Mutating a nanobody against a Bacillaceae PRC-barrel domain-containing protein

Target: MRTFSLLKGLPVYSHDGKQLGNVVDLLVQEDGKVASIVVEGKRLFQRDTFIPIESVLSFDNDGITISSSTTKYSTRQEKNTHYLNTHHSLAKKFVKSENGEVLGILEDVFFQEELGTIEGYKITDGFFSDISDGKKVIKSNDFTVNKDTIIFKAKRK

Starting nanobody, numbered sequentially along the chain: QVQLVESGGGLVQAGDSLTLSCAASGRSFRIKDMGWFRQHPGKEREFVASIDWSDGSRYYADSVKGRFTISRDDVKNMVYLQMNSLKPEDTAVYYCAARAYIDDEDGGGTDVYWGQGTQVTVSS

The two are predicted to dock like this:
Amino acid sequence: MRTFSLLKGLPVYSHDGKQLGNVVDLLVQEDGKVASIVVEGKRLFQRDTFIPIESVLSFDNDGITISSSTTKYSTRQEKNTHYLNTHHSLAKKFVKSENGEVLGILEDVFFQEELGTIEGYKITDGFFSDISDGKKVIKSNDFTVNKDTIIFKAKRK
Amino acid sequence: QVQLVESGGGLVQAGDSLTLSCAASGRSFRIKDMGWFRQHPGKEREFVASIDWSDGSRYYADSVKGRFTISRDDVKNMVYLQMNSLKPEDTAVYYCAARAYIDDEDGGGTDVYWGQGTQVTVSS
Repeated sequence: MRTFSLLKGLPVYSHDGKQLGNVVDLLVQEDGKVASIVVEGKRLFQRDTFIPIESVLSFDNDGITISSSTTKYSTRQEKNTHYLNTHHSLAKKFVKSENGEVLGILEDVFFQEELGTIEGYKITDGFFSDISDGKKVIKSNDFTVNKDTIIFKAKRK
Repeated sequence: QVQLVESGGGLVQAGDSLTLSCAASGRSFRIKDMGWFRQHPGKEREFVASIDWSDGSRYYADSVKGRFTISRDDVKNMVYLQMNSLKPEDTAVYYCAARAYIDDEDGGGTDVYWGQGTQVTVSS
């Protein structure tokens, strides 16, 4: 089980082993799919680039390798995506159910074996001590987002 | 659509101190980091110092460590470079740089902005 916290900062390599930069964020869609990896380049003060998730060949504890068939990386955030960690990010927002119940604060997300879709959302109870069950996992695909809040939708049929 | 304005440059003697300031202004932006570069005559710009806006981490080029200090005022969106023990080789045009998150109707991203530069001249 891999979390975004473990991905953050990992080096990103092209297929031929050249380091392109480091992971700083993910862009995610409201159905829990990962659209792209946000990469900060090696040179100071350059635009972040967005590498489509389809370009990822592998990742492990030492980094992420991407396909050399990708000829160009975008510097524009894809429409209908959200930063997970850095800018107006999903992380640290309040998490609510559709009926308005506050479930906690988004702490992290995790994936199974591939970076394609968020398997679960790790929620911390921001108001109480973490004594034994202060953390929750939401296995939901769909949500909506406003300024300070993530609202998880009802289960699909 | 971020504007950066430097100030504080000038002519000083070796061993003197100067403080450079840079103010960021504009619409609908959030600073990711800010820093300073310098350019000696006929050479490329080189990194001097930077400060991360999220956690305040500071980074310095080896040539200025121990002599220069970068700091910020995140309420005013300002960055400062305190330059102590100045040497003739510090003579350069100093440029403020910023990376900022930009939100617009075509999607967001990060953009990089540069100031006009301020001359620092250190006479021996």

No binder here was made or tested; all structures and binding effects are predictions.

Q: In the binder's CDR3, Asp106 grazes target Arg76, and the Gly107 backbone hydrogen-bonds to it. Is D106H with G107Y positive, negative or null for predicted affinity?

A: Strongly negative, most likely. No reliable pose emerges. The loop may need glycine's flexibility or aspartate's charge beside the arginine.

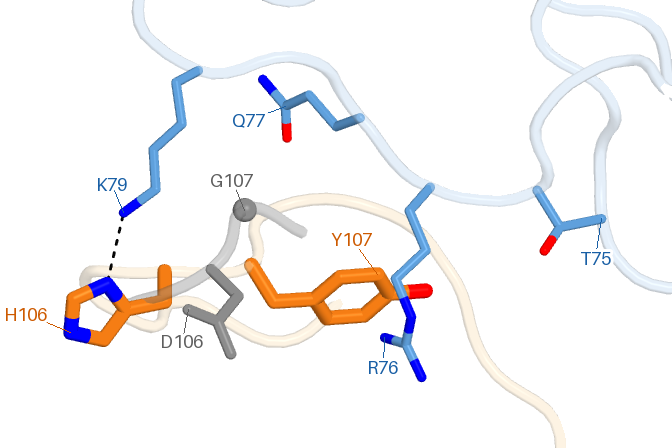
D106H and G107Y near target Arg76 and Gln77, with old side chains gray, new ones orange and target residues blue. The close-ups each come from a single predicted structure, whose polar contacts are dashed; the text follows the consensus of the predictions, so the two can differ.

Q: Binder Gly35 in CDR1 brushes target Phe45, and Gly109 in CDR3 brushes target Phe50, Thr75, Gln77 and Tyr83. Is binding preserved with G35A and G109A?

A: No, predicted binding falls sharply, and the complex becomes uncertain. Even a methyl group may crowd one of these sites.

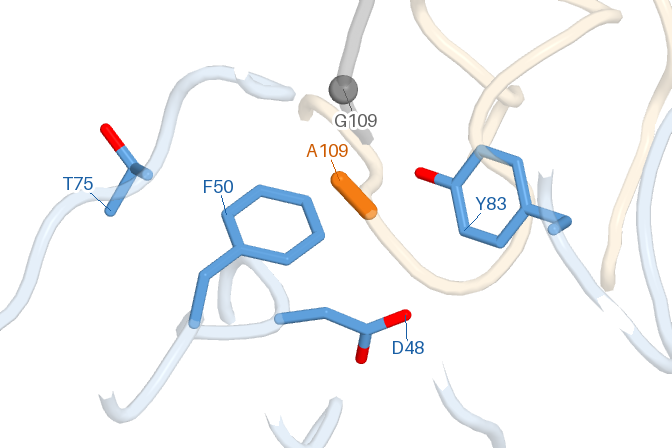
G109A, overlaid on the earlier pose, near target Phe50, Thr75 and Tyr83.

Q: In CDR3, binder Thr110 rests against target Asp48 and hydrogen-bonds to its backbone, while Val112 contacts target Phe45 and Gln46. How would T110D with V112I change the interaction?

A: It is predicted to strengthen it, so this becomes the parent sequence, the basis for further steps. Asp110 keeps the hydrogen bond and adds contact with target Arg47, which may offset the like charge of Asp48. Ile112 lies against target Phe45 and Arg47, perhaps filling the space better. Elsewhere, binder Tyr59 reaches target Leu44 and Tyr101 reaches target Tyr83, although salt bridges to target Glu40 disappear.

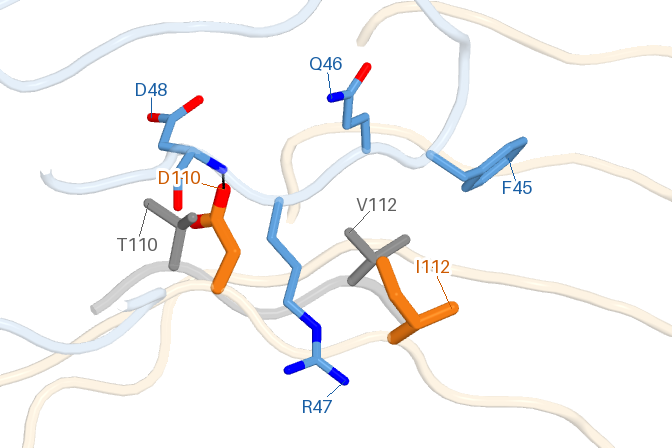
T110D and V112I near target Phe45, Arg47 and Asp48.

Q: Binder Gly109 skims target Thr75 and Arg76, and Asp110 sits against target Arg47 and Asp48. If G109E and D110N were the only differences from the parent sequence, would binding stay the same?

A: No, it is expected to drop steeply, with no dependable pose. Asparagine removes a possible repulsion, but any benefit may be swamped by replacing the compact glycine.

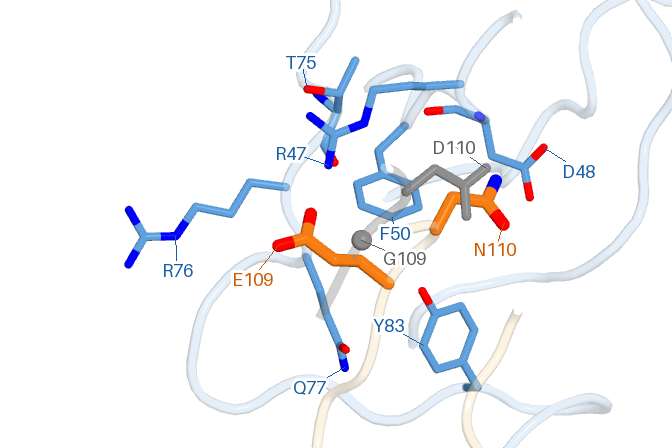
G109E and D110N near target Arg47, Asp48, Thr75 and Arg76.

Q: Binder Asp33 in CDR1 leans on target Phe45. Asp111 in CDR3, initially salt-bridged to target Arg47, now hardly meets it. What would you expect from D33E with D111A?

A: Expect stronger binding, probably; both mutations join the parent sequence. Glu33 keeps the Phe45 contact and hydrogen-bonds to that residue's backbone, plausibly thanks to its extra methylene. Ala111 remains peripheral, so the lost charge may have contributed little.

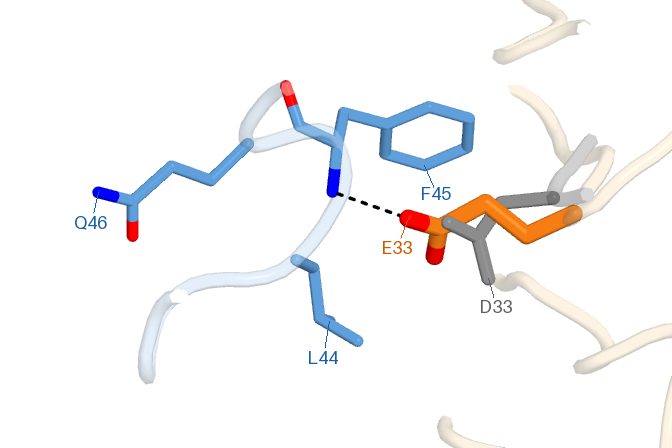
D33E near target Leu44, Phe45 and Gln46.

Q: Binder Glu33 grips target Phe45, which Gly35 only brushes. How do E33F and G35V rate for predicted affinity?

A: Very negative, most likely, and the binder cannot be placed reliably. Two bulky side chains may fill the room Phe45 needs, and phenylalanine cannot supply glutamate's hydrogen bond.

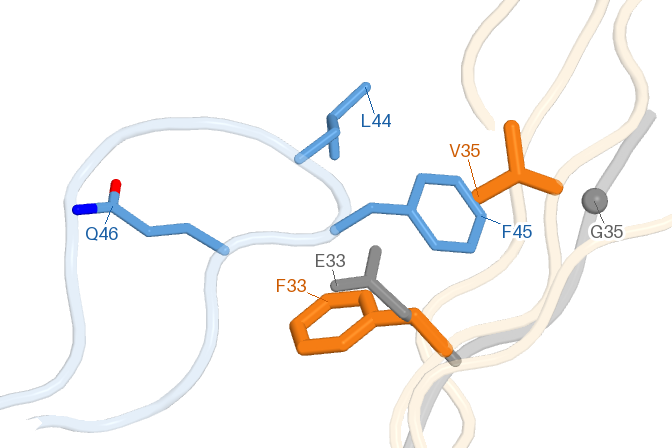
E33F and G35V, overlaid on the earlier pose, near target Leu44 and Phe45.

Q: In CDR3, binder Arg99 contacts target Phe45, hydrogen-bonds to the Gln46 backbone and salt-bridges to Asp48. Binder Tyr101 rests on target Tyr83 and His87. Does binding survive R99K with Y101F?

A: It is predicted to be greatly reduced. The pose shifts, Lys99 merely grazes target Gln46, and Phe101 finds no stable partner. Lysine keeps the charge but lacks arginine's flat, branched head, which may be needed to make these polar bonds together. The missing tyrosine hydroxyl could also matter.

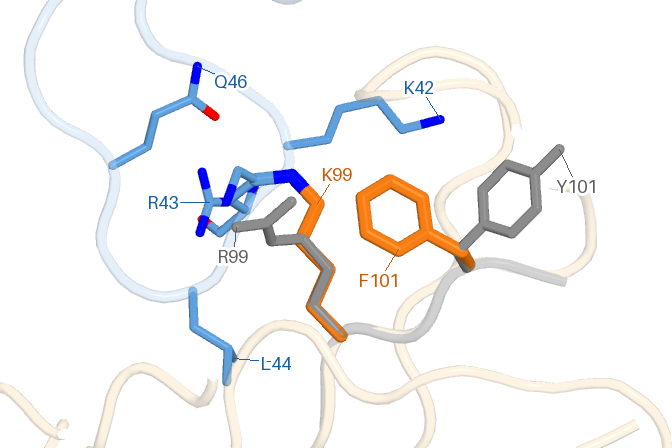
R99K and Y101F near target Leu44 and Gln46, with the old binder overlaid on the new pose.

Q: Binder Arg99 spans target Phe45, Gln46 and Asp48, while Gly107 lightly touches target Gln77. How would R99K with G107A alter the interaction?

A: It would weaken it greatly in the prediction, leaving no convincing pose. Lysine again looks a poor substitute, though alanine might also strain the loop.

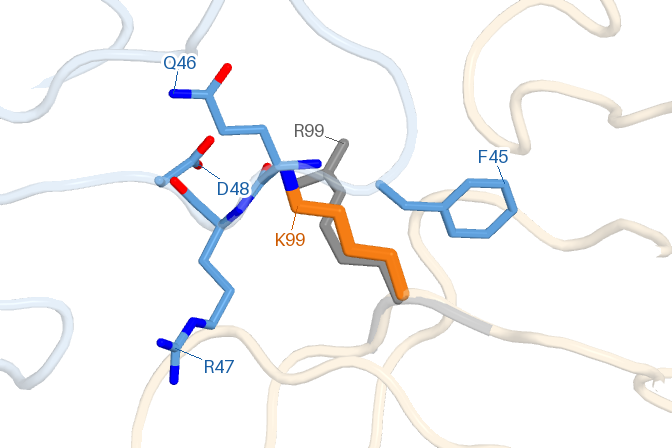
R99K, overlaid on the earlier pose, near target Phe45, Gln46 and Asp48.

Q: In CDR3, binder Asp103 hydrogen-bonds to target His88, and Gly109 skims target Thr75. With only D103T and G109T, would binding remain the same?

A: No, a large decrease is predicted. Thr103 loses the His88 bond. Thr109 gains one to the target Thr75 backbone, but binder Gly108 trades its backbone bond with target Gln77 for one to Tyr83. The new bonds may come at the cost of a distorted loop.

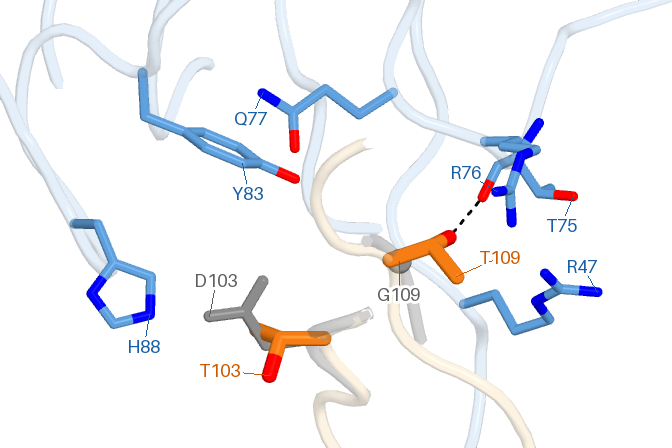
D103T and G109T near target Thr75, Gln77, Tyr83 and His88.

Q: Binder Glu33 and Arg99 both flank target Phe45 and make polar bonds to its loop. What would you expect from E33I with R99L?

A: Expect roughly unchanged binding; the parent sequence stays. Ile33 contacts target Leu44 and Phe45, and Leu99 lies along target Phe45, Gln46 and Arg47, while binder Ile112 leaves Phe45. Hydrophobic contact may compensate for the lost polar bonds, so arginine appears replaceable in this pairing.

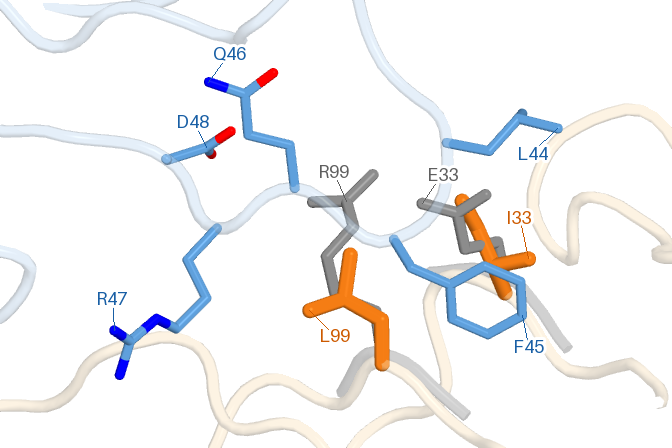
E33I and R99L near target Leu44, Phe45, Gln46 and Arg47.

Q: Binder Arg99 holds the target's Phe45 loop, and Tyr101 contacts target Tyr83 and His87. Are R99S and Y101M positive, negative or null for affinity?

A: Heavily negative in the prediction, with no trustworthy pose. Serine probably offers neither arginine's reach nor leucine's hydrophobic surface, and methionine gives up the aromatic ring.

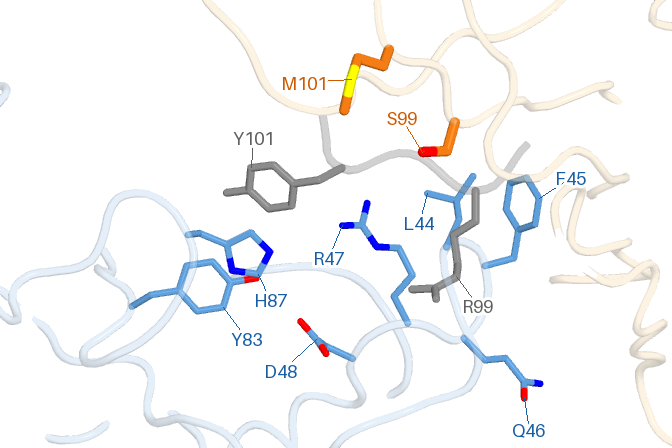
R99S and Y101M near target Phe45, Asp48, Tyr83 and His87.

Q: Binder Gly109 and Ala111 make only glancing contact with target Thr75 and Arg47, respectively. Is binding maintained with G109I and A111G?

A: No, modelled binding is much weaker. Ile109 gains contact with target Arg76, and Gly111 stays marginal. The contacts do not explain the loss; a changed loop shape or flexibility might.

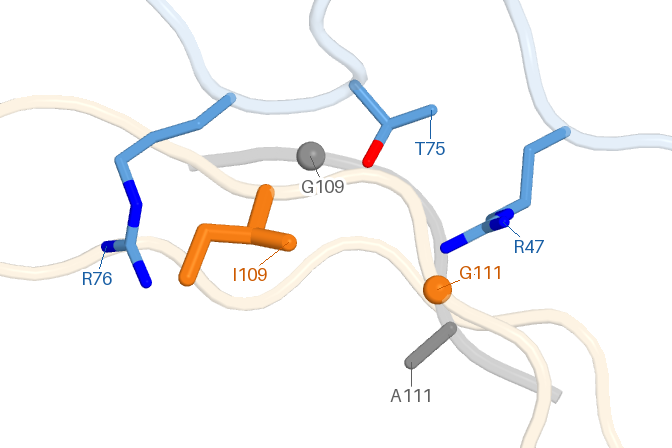
G109I and A111G near target Arg47, Thr75 and Arg76.

Q: Binder Met34 in CDR1 scarcely meets target Phe45, while Asp110 contacts target Arg47 and the Asp48 backbone. How would M34I with D110Y affect the interaction?

A: It is expected to weaken it severely, and the pose becomes uncertain. Tyrosine may be too large for this site. Position 34 usually points into a nanobody's core, so isoleucine could also disturb CDR1.

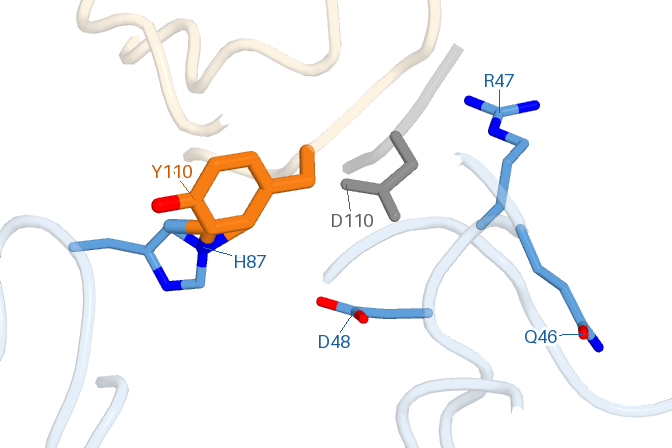
D110Y near target Gln46, Arg47 and Asp48.

Q: Binder Tyr101 lies against target Tyr83 and His87, and Asp103 hydrogen-bonds to target His88. If Y101W and D103E were the only changes, would binding remain the same?

A: No, it is predicted to increase, and both mutations enter the parent sequence. Trp101 hydrogen-bonds to target Tyr83 and covers Tyr83, His87 and His88. Glu103 keeps the His88 bond, and the binder's Ile102 backbone gains one to target Arg76. The broader ring plausibly suits this aromatic patch, though glutamate may share the credit.

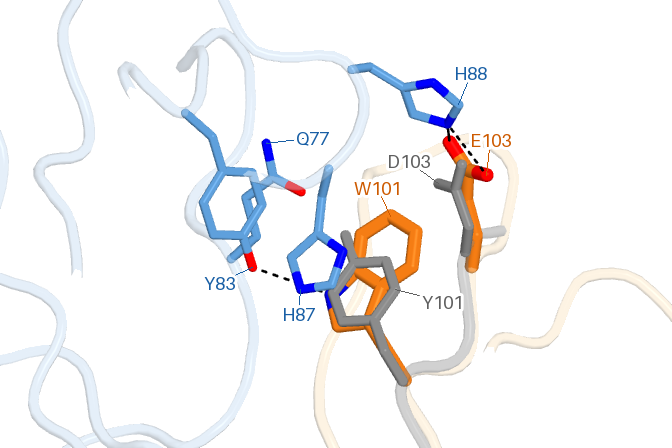
Y101W and D103E near target Tyr83, His87 and His88.

Q: Binder Glu33 bonds to the target Phe45 backbone, and Trp101 spans target Tyr83, His87 and His88. What would you expect from E33L with W101Y?

A: Expect much weaker binding, likely. Leu33 contacts target Leu44 and Phe45 without the hydrogen bond, and Tyr101 loses the Tyr83 bond and His88 contact. Despite some new contacts nearby, binder Phe47 leaves target Leu44, Arg99 leaves target Phe45, and Ile102 releases target Arg76. Both patches seem to loosen, so neither mutation alone can be blamed.

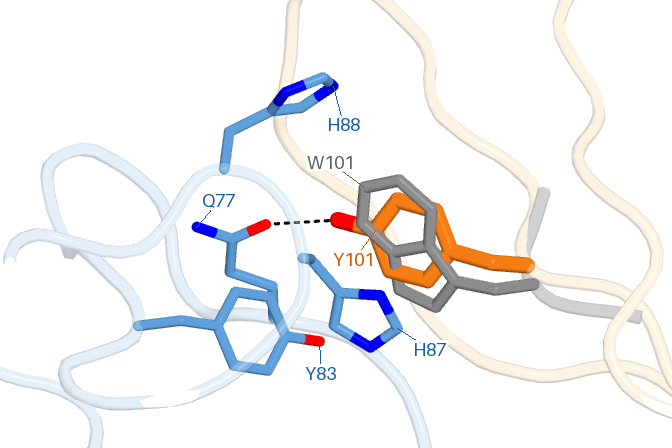
W101Y near target Tyr83, His87 and His88.

The best design carries D33E, Y101W, D103E, T110D, D111A and V112I. It has a confidently modelled interface and is predicted to bind far better than the start.

Its sequence: QVQLVESGGGLVQAGDSLTLSCAASGRSFRIKEMGWFRQHPGKEREFVASIDWSDGSRYYADSVKGRFTISRDDVKNMVYLQMNSLKPEDTAVYYCAARAWIEDEDGGGDAIYWGQGTQVTVSS

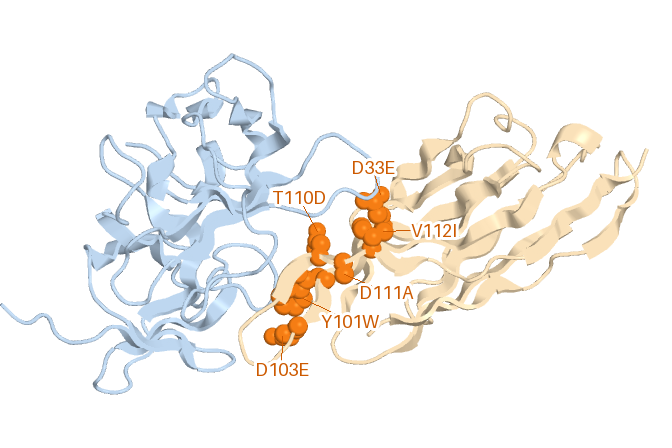
The whole final complex, with the target pale blue, the binder pale orange and mutated side chains as orange spheres.

The predictions favor enclosing target Phe45 with binder Glu33, Phe37, Ser50, Ala97, Arg99 and Ile112, while binder Phe47 and Tyr59 cover target Leu44. Binder Lys32 and Arg99 pair with target Asp48, whose backbone bonds to Asp110. Isoleucine at 33 with leucine at 99 is a comparable hydrophobic alternative.

At target Tyr83, His87 and His88, they favor a broad, hydrogen-bonding ring at binder position 101 and an acid at 103. Binder Asp104 pairs with target Arg76, and the CDR3 backbone bonds to target Arg76 and Gln77.

They disfavor replacing binder Gly35, Gly107 or Gly109, putting lysine or serine at 99, or adding a bulky ring at 33 or 110. Because every step paired two mutations, these preferences for individual positions remain inferences.